An exposed isoleucine, on a helix flanked by nonpolar and charged side chains, is the landmark of this site on a bacterial CoA-binding domain-containing protein.

Target sequence: MNNDALDKQIESFFNSEAYGVAGASNHREKYGNKVLRVYLQRKKKVYPVNPREKIIEGVPCVPDVFSLPDEVKSLSIITPPPVTEIIVIQAIQKGIRNIWMQPGAESISAIQLCQSRNVNIISGGPCILVVLGFHED

Starting binder, a 69-residue minibinder: KKKKKKKKEKNSEIDEELLEIMKRRFERALKYFKGNGDDDDKDDDEEWLEWAKTFFKSFMKQYKKLKKQ

Predicted structure:
């Protein structure tokens, strides 16, 4: 696969009105927090997905993927692979069209499920913090 | 873009393949997080297990509603 295909996948991922961050955390040193913050730094409409927290970085959380507003077509995943596998199933049932698994969150079976259901899946190395230019604030 | 163009439907159909996959993935998550509880990751494993349980229950609730229609 060449860089043109990955560039198209990334372009499609960012063609969404709003975004979800599954694995969002209140701990600013964790990647689930940094990914949420990079969306905020880029002025993107974003919803943290966390079943326990009510607010992260000033943004109200939703408790699961089914609770995301319908305009959310793109989902970042920052969870251990066994949790990623469960989240992907919810996302497919919800109708999410683009998924970005951060490094460390990848599951081969989850990627294959996305591919079989025609979901745009970004995995295998690209980090959204680099793509969007994250800076500590 | 008007909602007339968005002929929506989606959660109205039973997806038996996703149900079977979800059951297997949840069982795998239980084994993974319960089996890894003896090192520095123990508190994180308990949180991730809670996430898995919450998301599984939420999925099953949706599925049972669709199945009974």
């Amino acid at each position: 696969m060449n860089n043109d295909a990955l560039d198209k996948q990334i372009e499609s991922f960012f063609n969404s009105e709003a975004y979800g961050v599954a694995g969002a955390s209140n701990h600013r040193e964790k990647y689930g927090n940094k990914v949420l913050r990079v969306y905020l730094q880029r002025k993107k409409k974003v919803y943290p997905v966390n079943p326990r927290e009510k607010i992260i970085e000033g943004v109200p959380c939703v408790p699961d993927v089914f609770s995301l507003p319908d305009e959310v077509k793109s989902l970042s995943i920052i969870t251990p692979p066994p949790v990623t596998e469960i989240i992907v199933i919810q996302a497919i049932q919800k109708g999410i069209r683009n998924i970005w698994m951060q490094p460390g969150a990848e599951s081969i079976s989850a990627i294959q499920l996305c591919q079989s259901r025609n979901v745009n899946i970004i995995s295998g190395g690209p980090c959204i913090l680099v793509v969007l230019g994250f800076h500590e604030d | 873009k008007k909602k007339k163009k968005k002929k929506k439907e989606k959660n109205s159909e039973i997806d038996e393949e996703l149900l079977e996959i979800m059951k297997r993935r949840f069982e795998r998550a239980l084994k993974y997080f319960k089996g890894n509880g003896d090192d520095d990751d123990k508190d994180d494993d308990e949180e991730w297990l809670e996430w898995a349980k919450t998301f599984f229950k939420s999925f099953m609730k949706q599925y049972k509603k669709l199945k009974k229609q």

That isoleucine is the target's I89. The binder's first helix lies across it, while the second covers the target's P51, V83 and F66. Every structure and binding change here is a model's prediction, not an observation. Swaps always refer to the binder, and each design is built on, and compared with, the best design so far.

## Design 1: R25F+A29R+Y32W+E47K

In helix 1, R25 lies against target I89, pairs with E85 and hydrogen-bonds to S109; A29 grazes P82 and I86, and Y32 rests on P82. In helix 2, E47 brushes target R52. The combined change seems to do nothing to predicted binding and is not kept.

F25 preserves the packing, R29 takes over the salt bridge to target E85, and W32 also reaches P80. K47 makes no stable contact. Gains and losses may simply cancel.

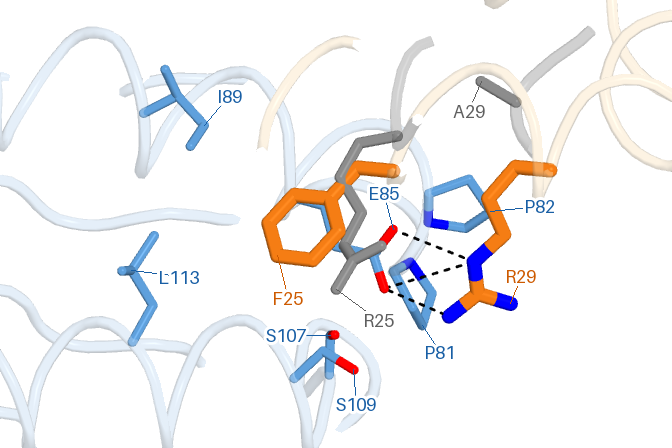
R25F and A29R near target P82, E85, I89 and S109, with old side chains gray, new ones orange and target residues blue. Here and below, any dashes link polar atoms that lie close in one sampled model; the text counts only contacts that most of the models share.

## Design 2: T54S

T54, in helix 2, sits against target P51. The model says T54S strengthens the interface, making this the best design so far.

Serine still touches P51, and binder S58 now packs against target D64. Removing a methyl group may let the helix settle closer to these target loops.

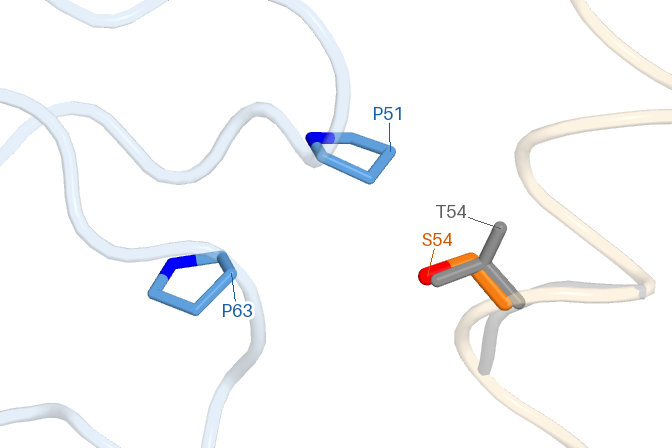
T54S beside target P51 and P63.

## Design 3: F26M

F26, in helix 1, only skims target I86. Taken on its own, F26M appears neutral for predicted binding and is set aside.

Methionine is just as marginal, which suggests that the target scarcely distinguishes these two nonpolar side chains here.

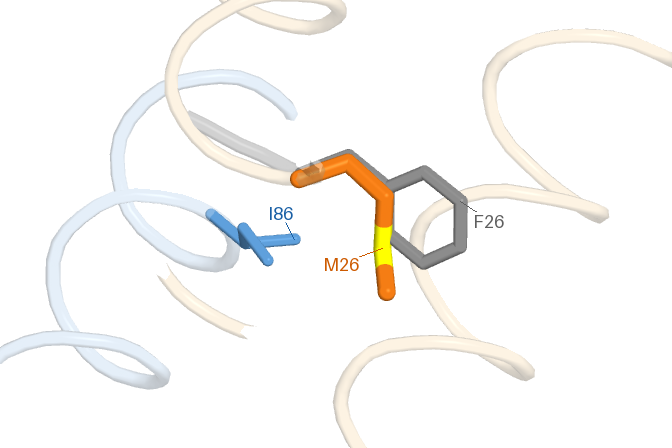
F26M beside target I86.

## Design 4: D15Y

D15, in the loop before helix 1, forms a salt bridge with target R117. The change seems to hurt predicted binding, so D15 stays.

Tyrosine merely grazes target Q93, and binder L18 loses its packing against R117. Besides removing a charge pair, the bulky ring may disturb how the start of the helix sits.

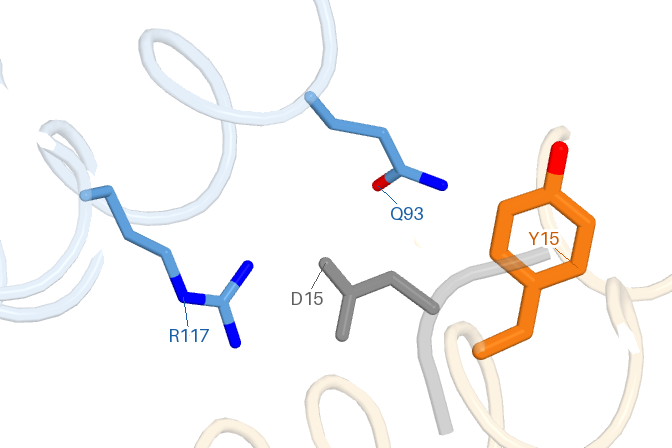
D15Y with target Q93 and R117.

## Design 5: K10L+E13Q+I21V+F33T

In the loop, K10 has no lasting contact and E13 makes a backbone hydrogen bond with target Q93. In helix 1, I21 touches target I89 and L113, and F33 covers P80, P82 and V83. The model says this set weakens the interface, and it is dropped.

L10 remains unengaged, Q13 only brushes Q93, V21 no longer reaches L113, and T33 loses its hold on the target. Reduced nonpolar coverage is a likely cause, though no single swap can be blamed.

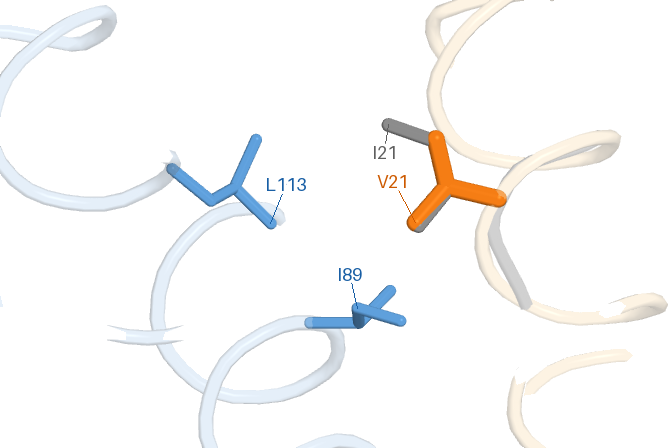
I21V with target I89 and L113.

## Design 6: D15K+E17D+R25K+F33Y

D15 and E17 both pair with target R117. R25 lies along target E85 and I89, and F33 covers the patch around P82. Together, these swaps appear neutral for predicted binding and are not adopted.

Both salt bridges vanish, but binder I14 and E16 gain backbone hydrogen bonds to R117. K25 keeps the packing and bonds to target S109, while Y33 retains only P82. The backbone bonds may compensate, so a lost charge pair alone may not explain design 4.

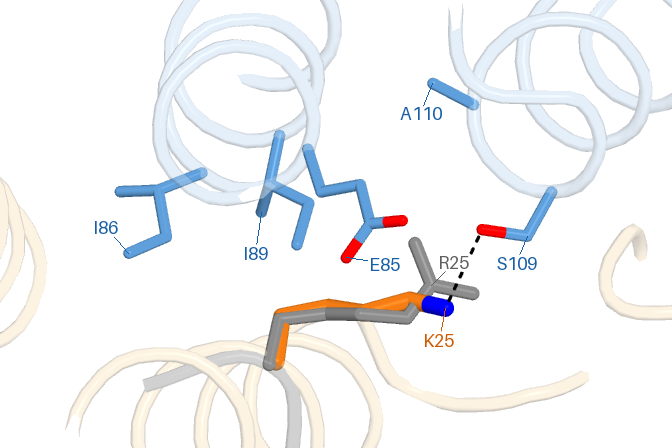
R25K among target E85, I86, I89 and S109.

## Design 7: Q62G

Q62, late in helix 2, leans on target F66. The change seems to hurt binding in the model, and glycine is not kept.

The F66 contact disappears, as does the hydrogen bond from binder S58 to target Q90. Glycine has no side chain to cover the ring, and its flexibility probably loosens the helix.

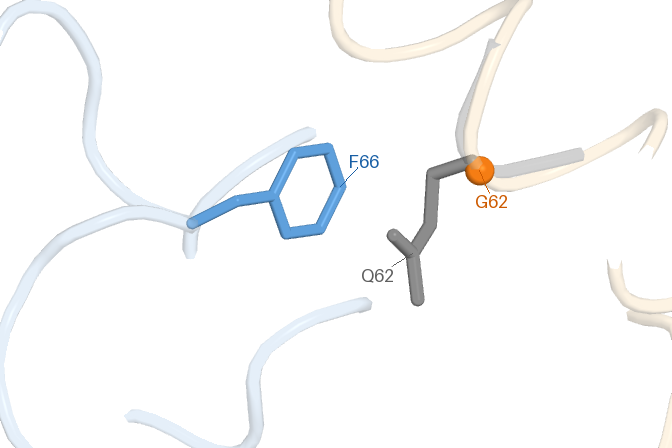
Q62G opposite target F66.

## Design 8: E47Y

E47 makes only glancing contact with target R52. The model says E47Y leaves the interface about as strong as before, so E47 remains.

Tyrosine just brushes target N50. Binder W51 gains target T79 while binder F55 loses V83, apparently an even trade. A ring seems to find little to cover at this edge.

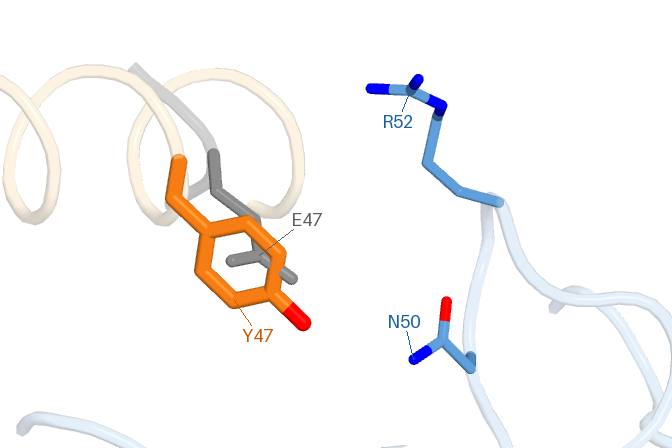
E47Y near target N50 and R52.

## Design 9: I21L+F55L+Q62V+Y63Q

I21 touches target I89 and L113. In helix 2, F55 spans target V49, P51, D64, V83, I87 and Q90; Q62 meets F66, and Y63 has no settled partner. Taken together, the swaps appear to favor predicted binding, and all are carried into the new best design so far.

L21 keeps its partners. L55 gives up target V49, P51 and V83 but adds I86, preserving a backbone hydrogen bond to Q90. V62 sets a nonpolar side chain against F66, and Q63 hydrogen-bonds to target Q93. Better fit and the added bond are plausible reasons, but the credit belongs to the group.

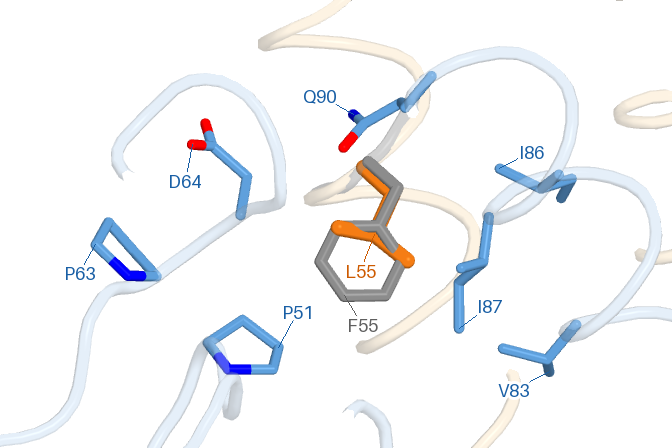
F55L among target P51, D64, V83, I86, I87 and Q90.

## Design 10: R28H+W48F+E50D+F59L

R28, in helix 1, grazes target E85. In helix 2, W48 covers target T79, P80 and V83, E50 lies against R52, and F59 touches F66, I89 and Q93. The change seems to hurt predicted binding severely and is discarded.

The model cannot place this binder reliably, so there are no new contacts to read. Shrinking two well-packed aromatic residues at once may remove too much support, but that is conjecture.

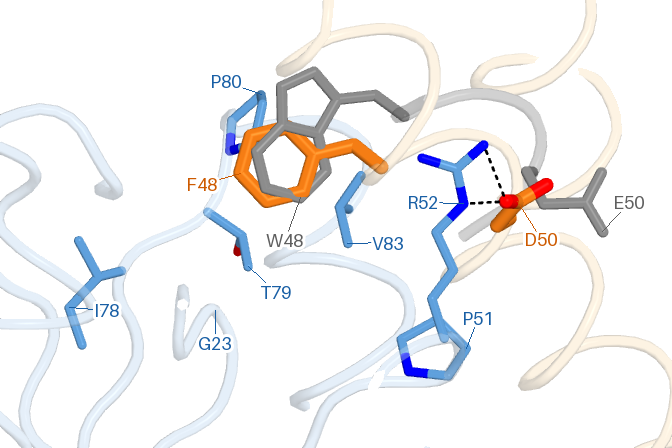
W48F and E50D with target R52, T79, P80 and V83.

## Design 11: E17R+L18E+L21F+V62A

E17 pairs with target R117, and L18 nestles among I89, I92, Q93, L113 and R117. L21 touches target I89 and L113, while V62 meets F66. The model says this set greatly weakens the interface, so none of it is kept.

R17 finds no partner, E18 retains only a hydrogen bond to Q93, and F21 loses L113; A62 still touches F66. Binder D15 also loses its salt bridge. Putting a carboxylate on a largely nonpolar patch, and a positive charge near R117, probably contributes.

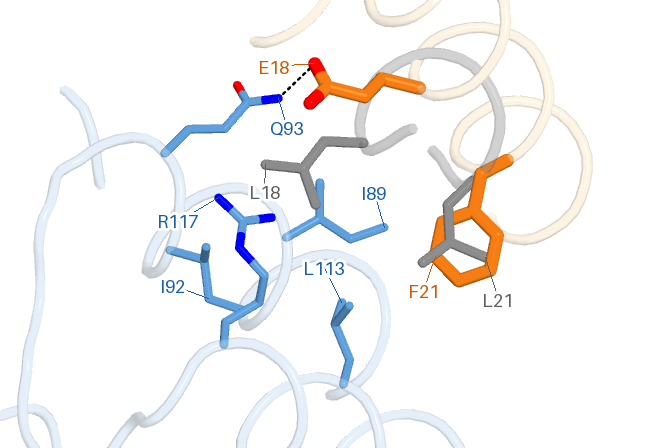
L18E and L21F with target I89, I92, Q93, L113 and R117.

## Design 12: E47Y+E50R+W51K+F59Y

E47 brushes target R52, and E50 rests against it. W51 covers target G23, N50, P51 and V83, while F59 meets F66, I89 and Q93. As a group, the swaps appear to disfavor predicted binding and are left behind.

Y47 now packs against R52, and Y59 adds target Q90. However, R50 brings a positive charge close to R52, and K51 touches only P51. Since E47Y alone is neutral, repulsion and lost coverage are the likelier causes.

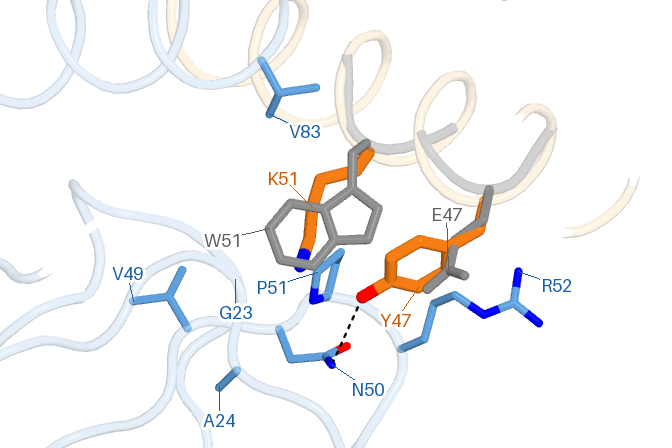
W51K and E47Y near target G23, N50, P51, R52 and V83.

## Design 13: M22F+R25H+R28K+V62I

M22 lies on target I86 and I89. R25 covers I89 and pairs with target E85, which R28 grazes, and V62 meets F66. The change seems to hurt predicted binding badly and is not retained.

F22 and I62 keep their partners, and K28 gains a salt bridge to E85. H25 hydrogen-bonds to E85 but loses I89, and binder L18, W51 and L55 each shed some packing. The larger residue at 22 may shift the helices, though the contacts do not fully explain so large a drop.

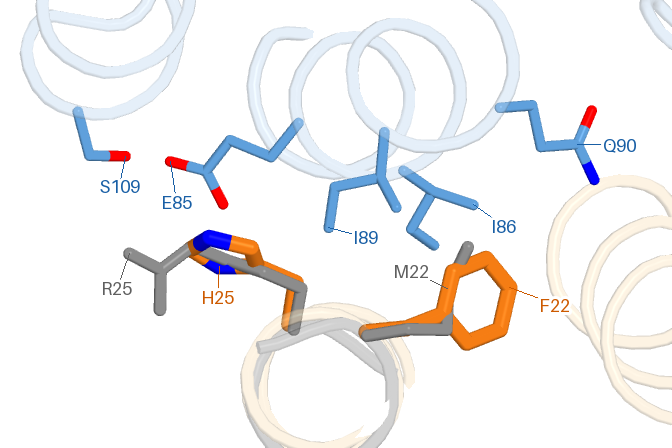
R25H and M22F with target E85, I86 and I89.

## Design 14: S58H

S58, in helix 2, hydrogen-bonds to target D64 and Q90. The model says S58H weakens the interface, so serine stays.

Histidine keeps the D64 bond and reaches target F66, but the Q90 bond is lost and binder L55 leaves target I87. The ring probably props the helix away from a spot that serine fits snugly.

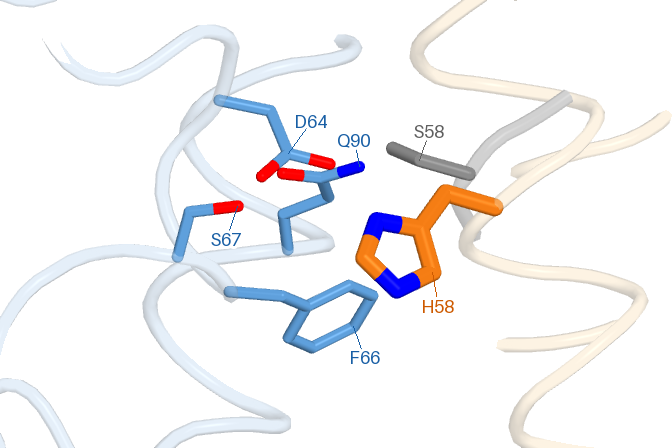
S58H among target D64, F66 and Q90.

## Design 15: L18V+Y32L+V62A+L66M

L18 fills the patch between target I89 and R117, Y32 rests on target P82, and V62 meets target F66. Binder L66, in helix 2, skims target Q93. Taken together, the swaps appear to disfavor predicted binding and are dropped.

L32, A62 and M66 keep their partners, but V18 only grazes I89, Q93 and R117. Binder D15 and E17 both lose their salt bridges. Valine may be too short to seat this end of the helix, although its effect is not isolated.

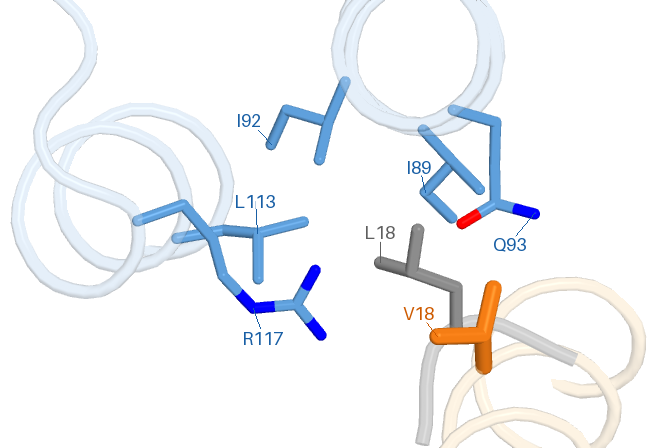
L18V with target I89, I92, Q93, L113 and R117.

## Design 16: W51L

W51 spreads across target G23, N50, P51 and V83. The change seems to do nothing to predicted binding, and tryptophan stays.

Leucine holds P51 and V83. Binder W48 shifts from V83 to G23, and binder D44 and E47 gain salt bridges to target K30 and R52. A smaller nonpolar residue apparently suffices when its neighbors can adjust.

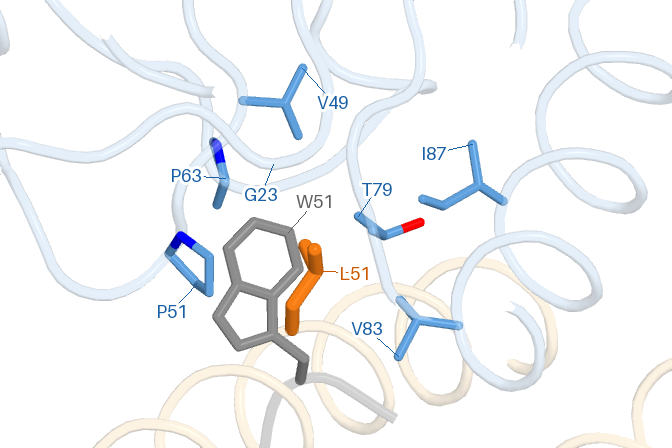
W51L near target G23, P51 and V83.

## What this target wants

The best design overall is design 9, which adds I21L+F55L+Q62V+Y63Q to T54S. It is predicted to bind better than the start, with a confidently modelled interface.

Final sequence: KKKKKKKKEKNSEIDEELLELMKRRFERALKYFKGNGDDDDKDDDEEWLEWAKSLFKSFMKVQKKLKKQ

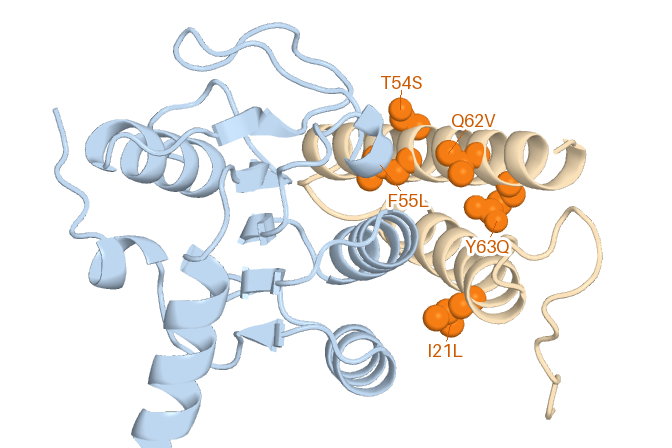
The final complex, target pale blue and binder pale orange, with side chains that differ from the start as orange spheres.

The predictions favor broad nonpolar coverage. In helix 1, binder L18, L21 and M22 cover the target surface around I89, a long side chain at 25 reaches across E85 and I89, and F33 covers the region around P82. In helix 2, W48 lies on target P80 and V83, position 51 accepts tryptophan or leucine, L55 meets I86 and I87, and F59 and V62 cover F66. Much of this evidence comes from grouped swaps, so individual preferences remain tentative.

Where helix 2 approaches target P51 and D64, the model favors small serines at 54 and 58. Polar partners complete the edges: binder D15 and E17 for target R117, and Q63 for target Q93, although the R117 salt bridges appear replaceable.

Single swaps argue against tyrosine at 15, histidine at 58 and glycine at 62. Less directly, the predictions discourage shortening or charging L18, stripping away aromatic packing at 33, 48 and 59, and placing a positive charge at 50, beside target R52.